# Mutating a minibinder against a Mycobacteriaceae toxin-antitoxin system

Target, a protein or domain from a Mycobacteriaceae toxin-antitoxin system: MPAHAKGERKAYTVRPPIEAVPLLEEKFAQSGVSSMAQYMADLLAIHAGRPDLVRELGKVDKEVLPLAM

Starting binder: MKGEIDFEFDGEMRTLTLSMEKDSFKVTGASDKERNAFKDEGVKFIQKGNALIFPLKDEIKFAEALGIPPMMVIMLLVILRVAQNAS

Folding the sequences together gives this model.
Amino acid sequence: MPAHAKGERKAYTVRPPIEAVPLLEEKFAQSGVSSMAQYMADLLAIHAGRPDLVRELGKVDKEVLPLAM
Amino acid sequence: MKGEIDFEFDGEMRTLTLSMEKDSFKVTGASDKERNAFKDEGVKFIQKGNALIFPLKDEIKFAEALGIPPMMVIMLLVILRVAQNAS
């Protein structure tokens, strides 16, 4: 049962520069990562100095090998 | 490339502007009260003109000194880094 009073509002807003949105989307599209959420999670892992926690970023073969295709 | 954070500090709505550098981030728009909060909490910075420069490793301490949720600061800095590298 919530005990908090109604109307508690902490107005925190983060405003990235608007021009960053298409750049981020382009980098995500180029990365080969399965979703933006996964892309951001991998970036956070790198930022935290834990590249061992990266699941997808940088693990996609950047050179297409002529195997059966 | 610069992003902004809006927050409440000492009963006043405040805005700081952040940008990424190599191993640091730069903050403009800081008030005397915010500078004192950094000093009171032991958060080190270099003042260069109208900017304060913080080591990237201190991003959480920066946020906590101002009562800003650390993930908001971290996410902004990550976005700024990616966008700068994409240009």

All structures and outcomes below were predicted by computation, and none was checked by experiment.

## Trial 1: M1Q+I79V

Owing to M1Q+I79V, the complex was predicted to weaken, so the starting design remained the incumbent, the best design so far. Binder M1 had rested against target P17 and A20, and I79, in the binder's third helix, against target P16. The variant could not be placed reliably. Both mutations reduced nonpolar surface, and either could have been responsible.

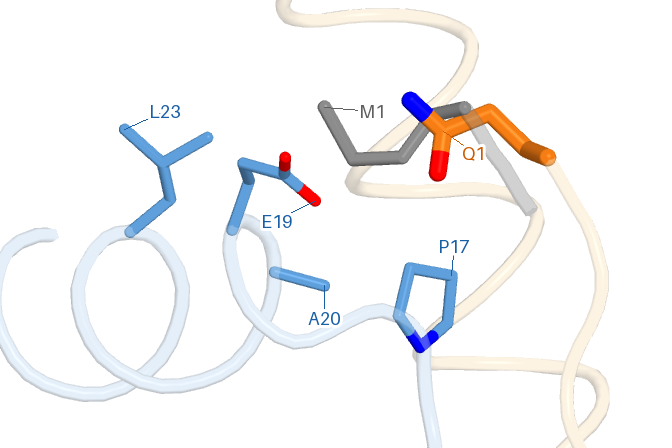
M1Q is shown with the old side chain in gray, the new one in orange, and target P17, E19, A20 and L23 in blue. Throughout, dashed lines are the polar contacts of just the one model drawn; the text goes by what most predictions agree on, which may be fewer bonds.

## Trial 2: L80R

The binder with L80R was a weaker predicted hit than the incumbent. From the third helix, L80 had covered target P17, whereas the arginine variant had no dependable binding geometry. A long, charged side chain was probably a poor partner for the nonpolar proline ring.

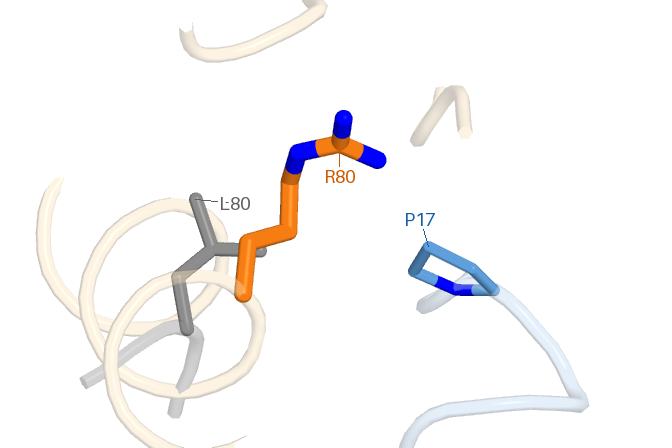
L80R is shown beside target P17.

## Trial 3: I74L+V78Q

In the I74L+V78Q variant, the modelled interaction with the target was weakened. In the binder's third helix, V78 had nestled against target L43 and H47, while I74 only grazed target L44 and H47. The new contacts were uncertain. A polar amide beside a target leucine was a plausible cause, although neither mutation was tried alone.

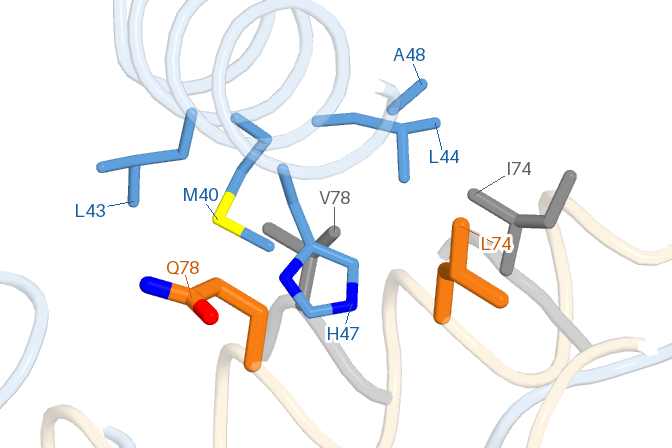
I74L+V78Q is shown with target M40, L43, L44, H47 and A48.

## Trial 4: A83I

In the A83I variant, predicted recognition of the target was about equal to the incumbent's. This third-helix position kept its contacts with target A20 and L23 and also reached P17. Elsewhere, however, binder M1, V82 and A86 lost touch with target A20, L24 and K27, respectively. The extra bulk seemed to trade some contacts for another, and alanine was retained.

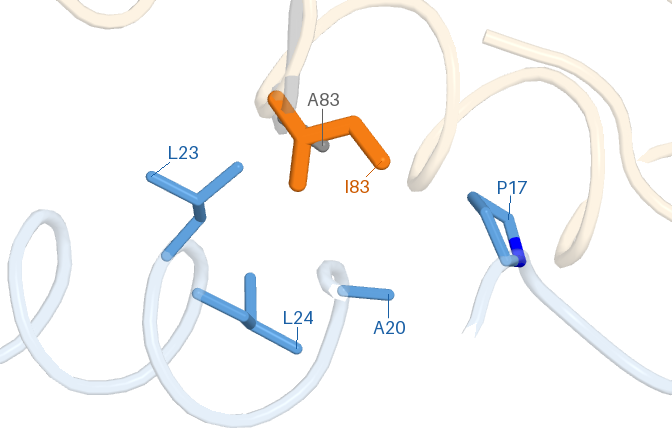
A83I is shown among target P17, A20, L23 and L24.

## Trial 5: E59D+I79M

The predicted consequence of E59D+I79M was weakened binding. E59, in the binder's second helix, had leaned on target H47 and hydrogen-bonded to it, while binder I79 had met target P16. No trustworthy arrangement emerged for the variant. Aspartate may have presented its acid group poorly, or flexible methionine may have fitted less well than branched isoleucine.

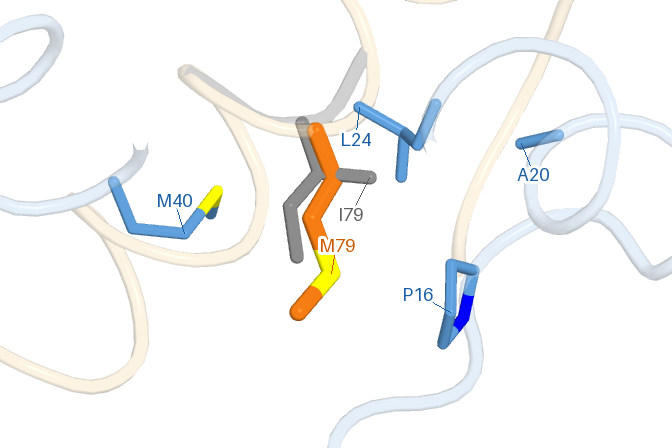
I79M is shown with target P16, A20, L24 and M40.

## Trial 6: I5V+L56K

Following I5V+L56K, computed affinity stayed near that of the incumbent. Position 5, in the binder's first strand, only brushed target T13 and V14 with either side chain. In a binder loop, K56 kept leucine's contact with target H47 and added a hydrogen bond to its backbone. That bond brought the pair no evident net gain, and neither mutation was kept.

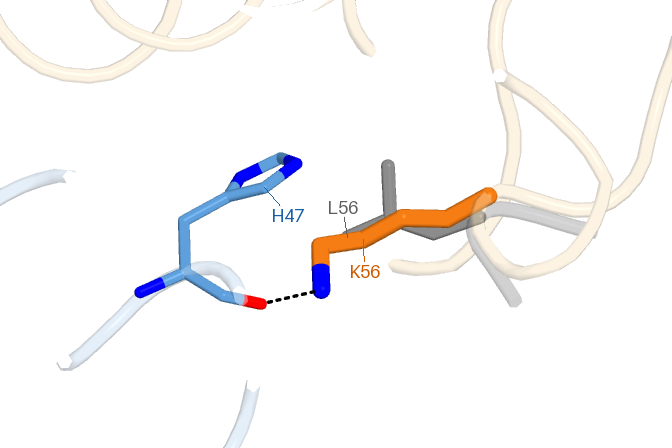
L56K is shown beside target H47.

## Trial 7: L76A

Owing to L76A, the modelled complex weakened. Binder L76, in the third helix, had lain against target V14 and P16, and with alanine the binder's placement became uncertain. Trimming the side chain to a methyl group probably left this hydrophobic patch poorly covered.

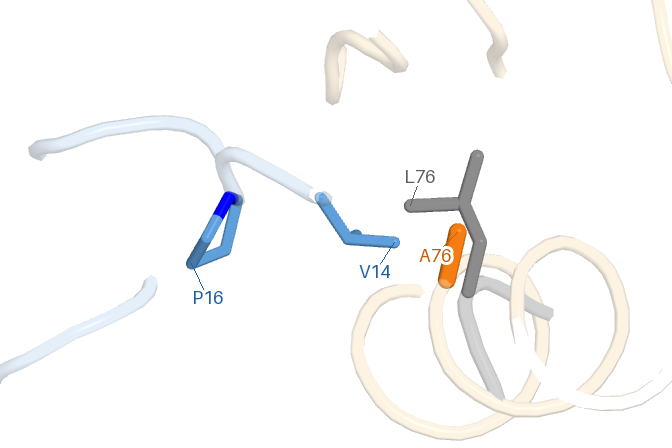
L76A is shown with target V14 and P16.

## Trial 8: L76D

With L76D, the binder was predicted to be a weaker hit than the incumbent. No reliable structure showed what replaced leucine's contacts with target V14 and P16. Aspartate put a charge where nonpolar packing had been. Together with the alanine result, this suggested a need for both size and hydrophobicity.

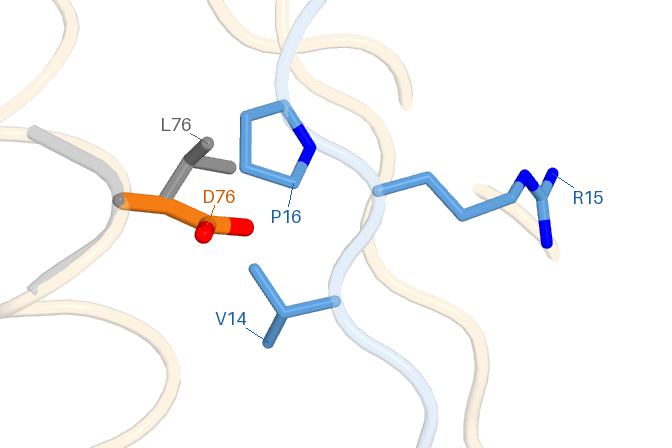
L76D is overlaid on the incumbent's pose, near target V14, R15 and P16.

## Trial 9: G3W+M13L

In the G3W+M13L variant, the predicted interaction with the target was weakened. G3, in the binder's first strand, had skimmed target R15, P16 and P17, and M13, in its second strand, had hardly reached target A11. The variant's contacts could not be assigned. Tryptophan may have crowded a close approach between the chains, though M13L could also have contributed.

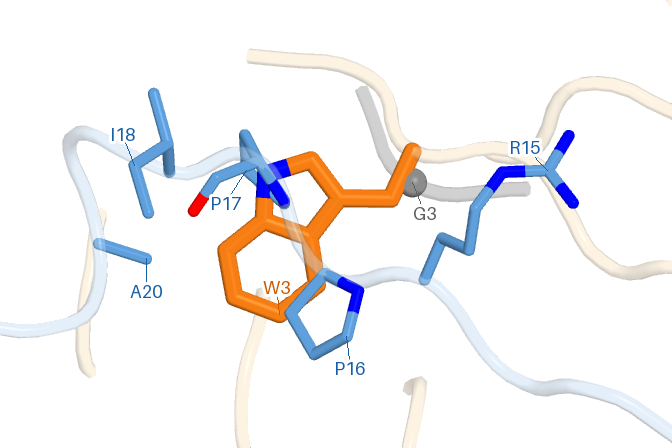
G3W is overlaid on the incumbent's pose, near target R15, P16, P17, I18 and A20.

## Trial 10: G3I+M72L

In the G3I+M72L variant, modelled recognition of the target was poorer than in the incumbent. From the binder's third helix, M72 had stretched across target Y12, T13 and V14. The variant yielded no convincing complex. Branched leucine may have been unable to follow methionine's path, or isoleucine at binder position 3 may have been too bulky.

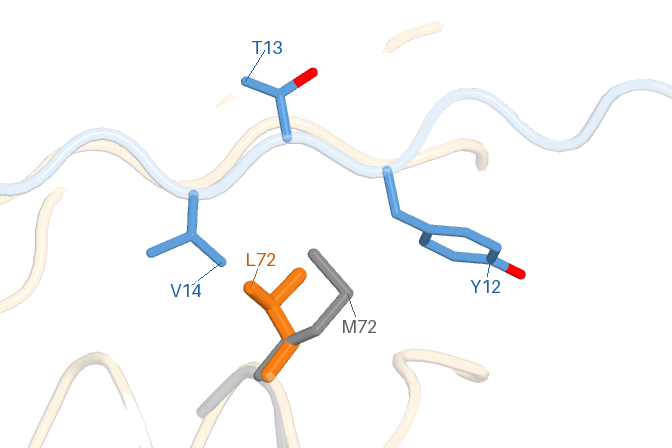
M72L is overlaid on the incumbent's pose, near target Y12, T13 and V14.

## Trial 11: K2L

The computed consequence of K2L was essentially preserved binding. This loop position near the binder's N terminus made only glancing contact with target P17, before and after. Its charge apparently mattered little at the fringe of the interface, and lysine stayed.

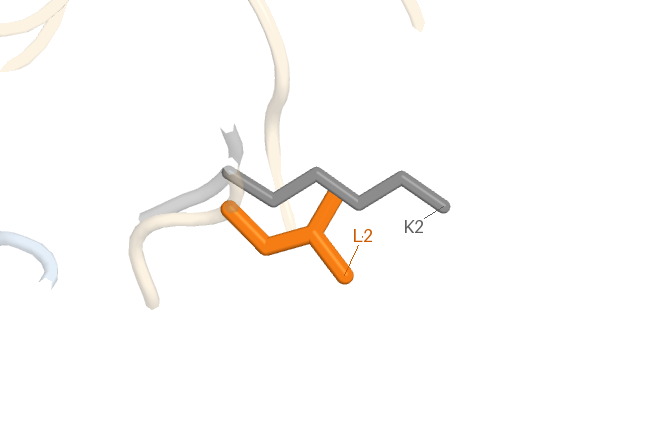
K2L is shown with no target residue close enough to be drawn.

## Trial 12: E4R

Following E4R, predicted affinity decreased relative to the incumbent. E4, in the binder's first strand, had held target R15 through a backbone hydrogen bond, close packing and a salt bridge. How the variant would sit was unclear. Reversing the charge presumably replaced attraction with repulsion, which may also have unsettled the pairing of the binder and target strands.

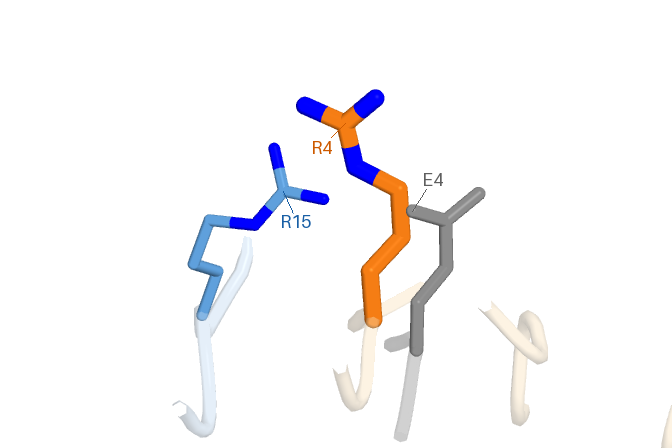
E4R is shown beside target R15.

## Trial 13: I79L+V82L

Owing to I79L+V82L, the complex was expected to weaken. Along the binder's third helix, I79 had contacted target P16, and V82 had fitted among target L24, K27 and L43. The leucines could not be located with confidence. Since both mutations preserved hydrophobicity, shape or size probably mattered at one or both positions.

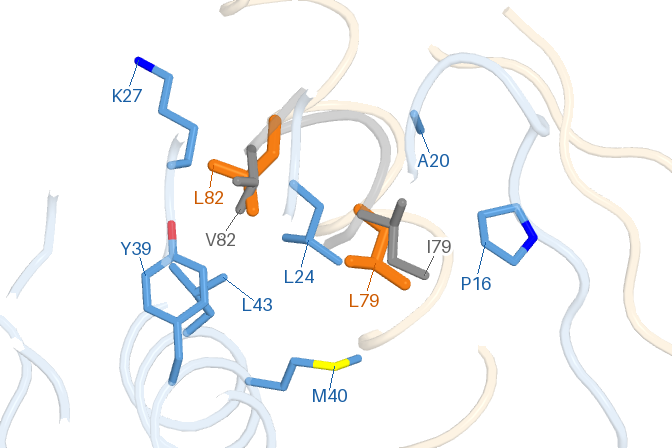
I79L+V82L is shown with target P16, A20, L24, K27, Y39, M40 and L43.

## Trial 14: G3P+E4L

The binder carrying G3P+E4L was a weaker computed hit than the incumbent. These first-strand residues had run alongside target R15, and the variant's position was left unresolved. Leucine could not form glutamate's salt bridge, and proline may have distorted the strand. The result agreed with E4R without separating the two effects.

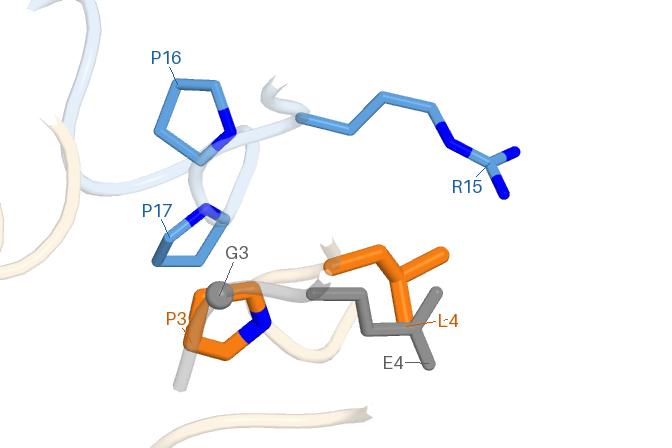
G3P+E4L is shown with target R15, P16 and P17.

## Trial 15: I74G+N85E

In the I74G+N85E variant, the predicted interaction with the target was strengthened, and this design became the incumbent. Both mutations lay in the third helix. Position 74 still only grazed target L44 and H47, while position 85 lost its faint contact with target K27, so no steady salt bridge explained the gain.

The new contacts appeared elsewhere: binder V78 reached target L44, and binder I79 reached target M40. Removing bulk at position 74 may have let the helix settle closer, but neither mutation was tried in isolation.

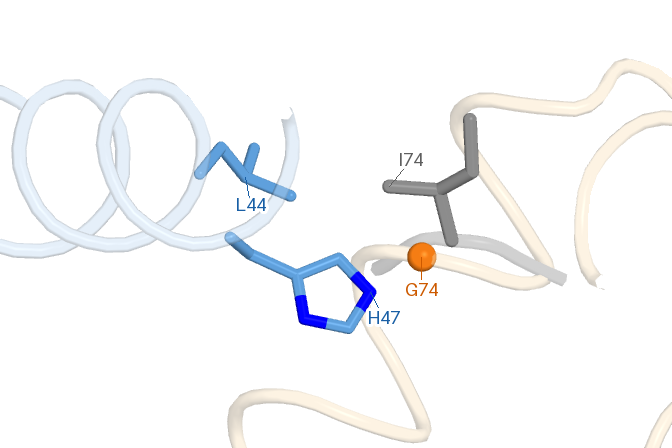
I74G is shown with target L44 and H47.

## Trial 16: M71L

In the M71L variant, computed recognition of the target roughly matched that of the new incumbent. M71, in the binder's third helix, had made no lasting contact, whereas leucine rested on target L44. The pairing was chemically reasonable but brought no clear benefit, and it was not carried forward.

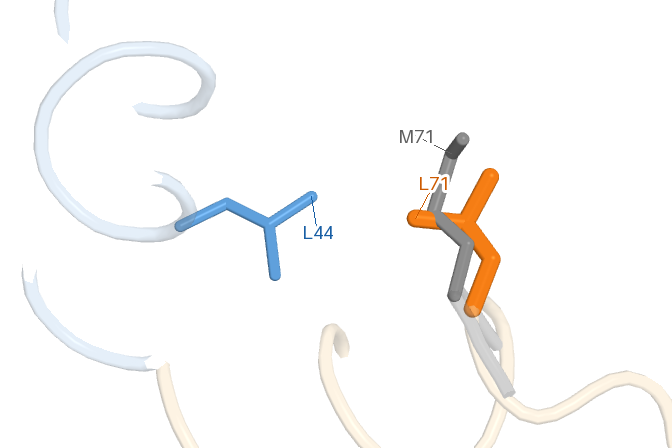
M71L is shown beside target L44.

## Trial 17: E8P

The predicted consequence of E8P was strengthened binding, and the mutation joined I74G+N85E in the incumbent. E8, in the binder's first strand, had only brushed target R9, K10 and A11. Proline instead sat against target K10 and Y12. Its ring offered a nonpolar face to the tyrosine and may also have stiffened the backbone in a suitable shape.

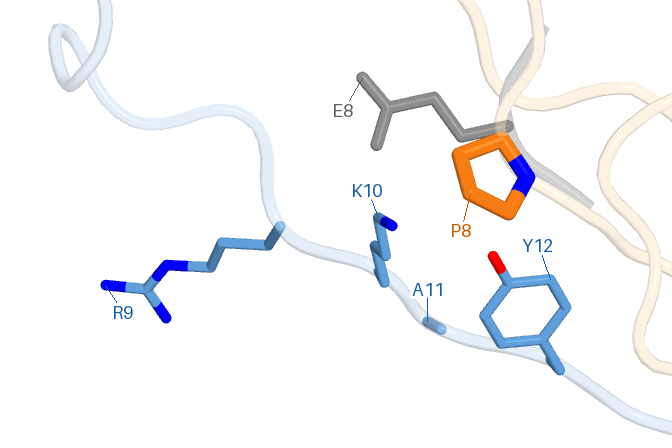
E8P is shown with target R9, K10, A11 and Y12.

## Trial 18: E59S+L77I

Following E59S+L77I, predicted affinity increased greatly over the incumbent's, and both mutations were kept. In the binder's second helix, S59 preserved a hydrogen bond to target H47 but gave up glutamate's packing against it. In the third helix, I77 pressed against that histidine, which leucine had scarcely reached. A compact hydrogen-bonding partner beside a branched hydrophobic one may have suited H47 better, although the share of each mutation remained unknown.

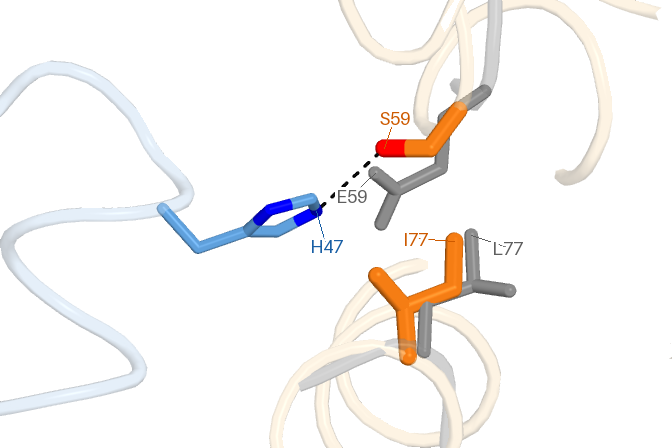
E59S+L77I is shown around target H47.

## The final design

The best design overall carried E8P+E59S+I74G+L77I+N85E. It had a confidently modelled interface and was predicted to bind far better than the starting design.

Final binder: MKGEIDFPFDGEMRTLTLSMEKDSFKVTGASDKERNAFKDEGVKFIQKGNALIFPLKDSIKFAEALGIPPMMVGMLIVILRVAQEAS

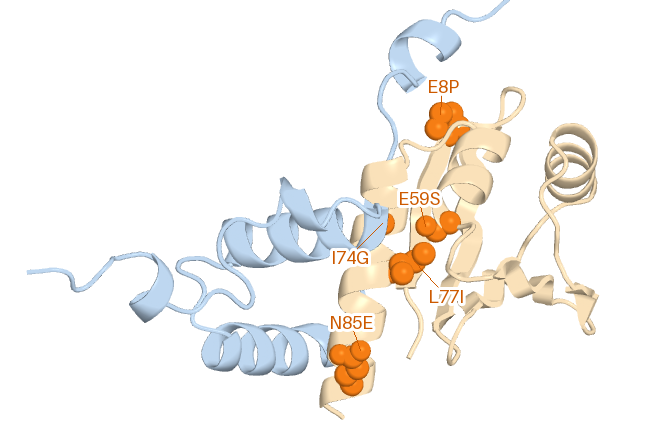
The whole final complex is shown with the target in pale blue, the binder in pale orange and the side chains that differ from the start as orange spheres.

## What this target wants from a binder

The predictions favored a binder strand paired with target T13 and R15, with acidic E4 and D6 forming salt bridges to that arginine. Target Y12 was surrounded by nonpolar binder residues F7, P8, P69 and M72, and hydrogen-bonded to the backbone of binder G67.

They also favored a closely fitted hydrophobic face on the third helix. Binder L76, I79 and L80 covered target V14, P16, P17 and M40, while binder V78, V82, A83 and A86 met the target helices around L23, L24, L43 and L44. At target H47, the preferred combination was a hydrogen bond from the binder's small S59 and packing from its I77. Binder G74 and E85 were likewise favored as a pair, despite little direct contact.

The predictions argued against arginine at binder positions 4 and 80, and against a small or acidic residue at 76. Replacing binder G3, M72, V78, I79 or V82 also looked risky, though that evidence came only from paired mutations. An added contact was not enough by itself, as the variants at binder positions 56, 71 and 83 each gained one and left predicted binding about the same.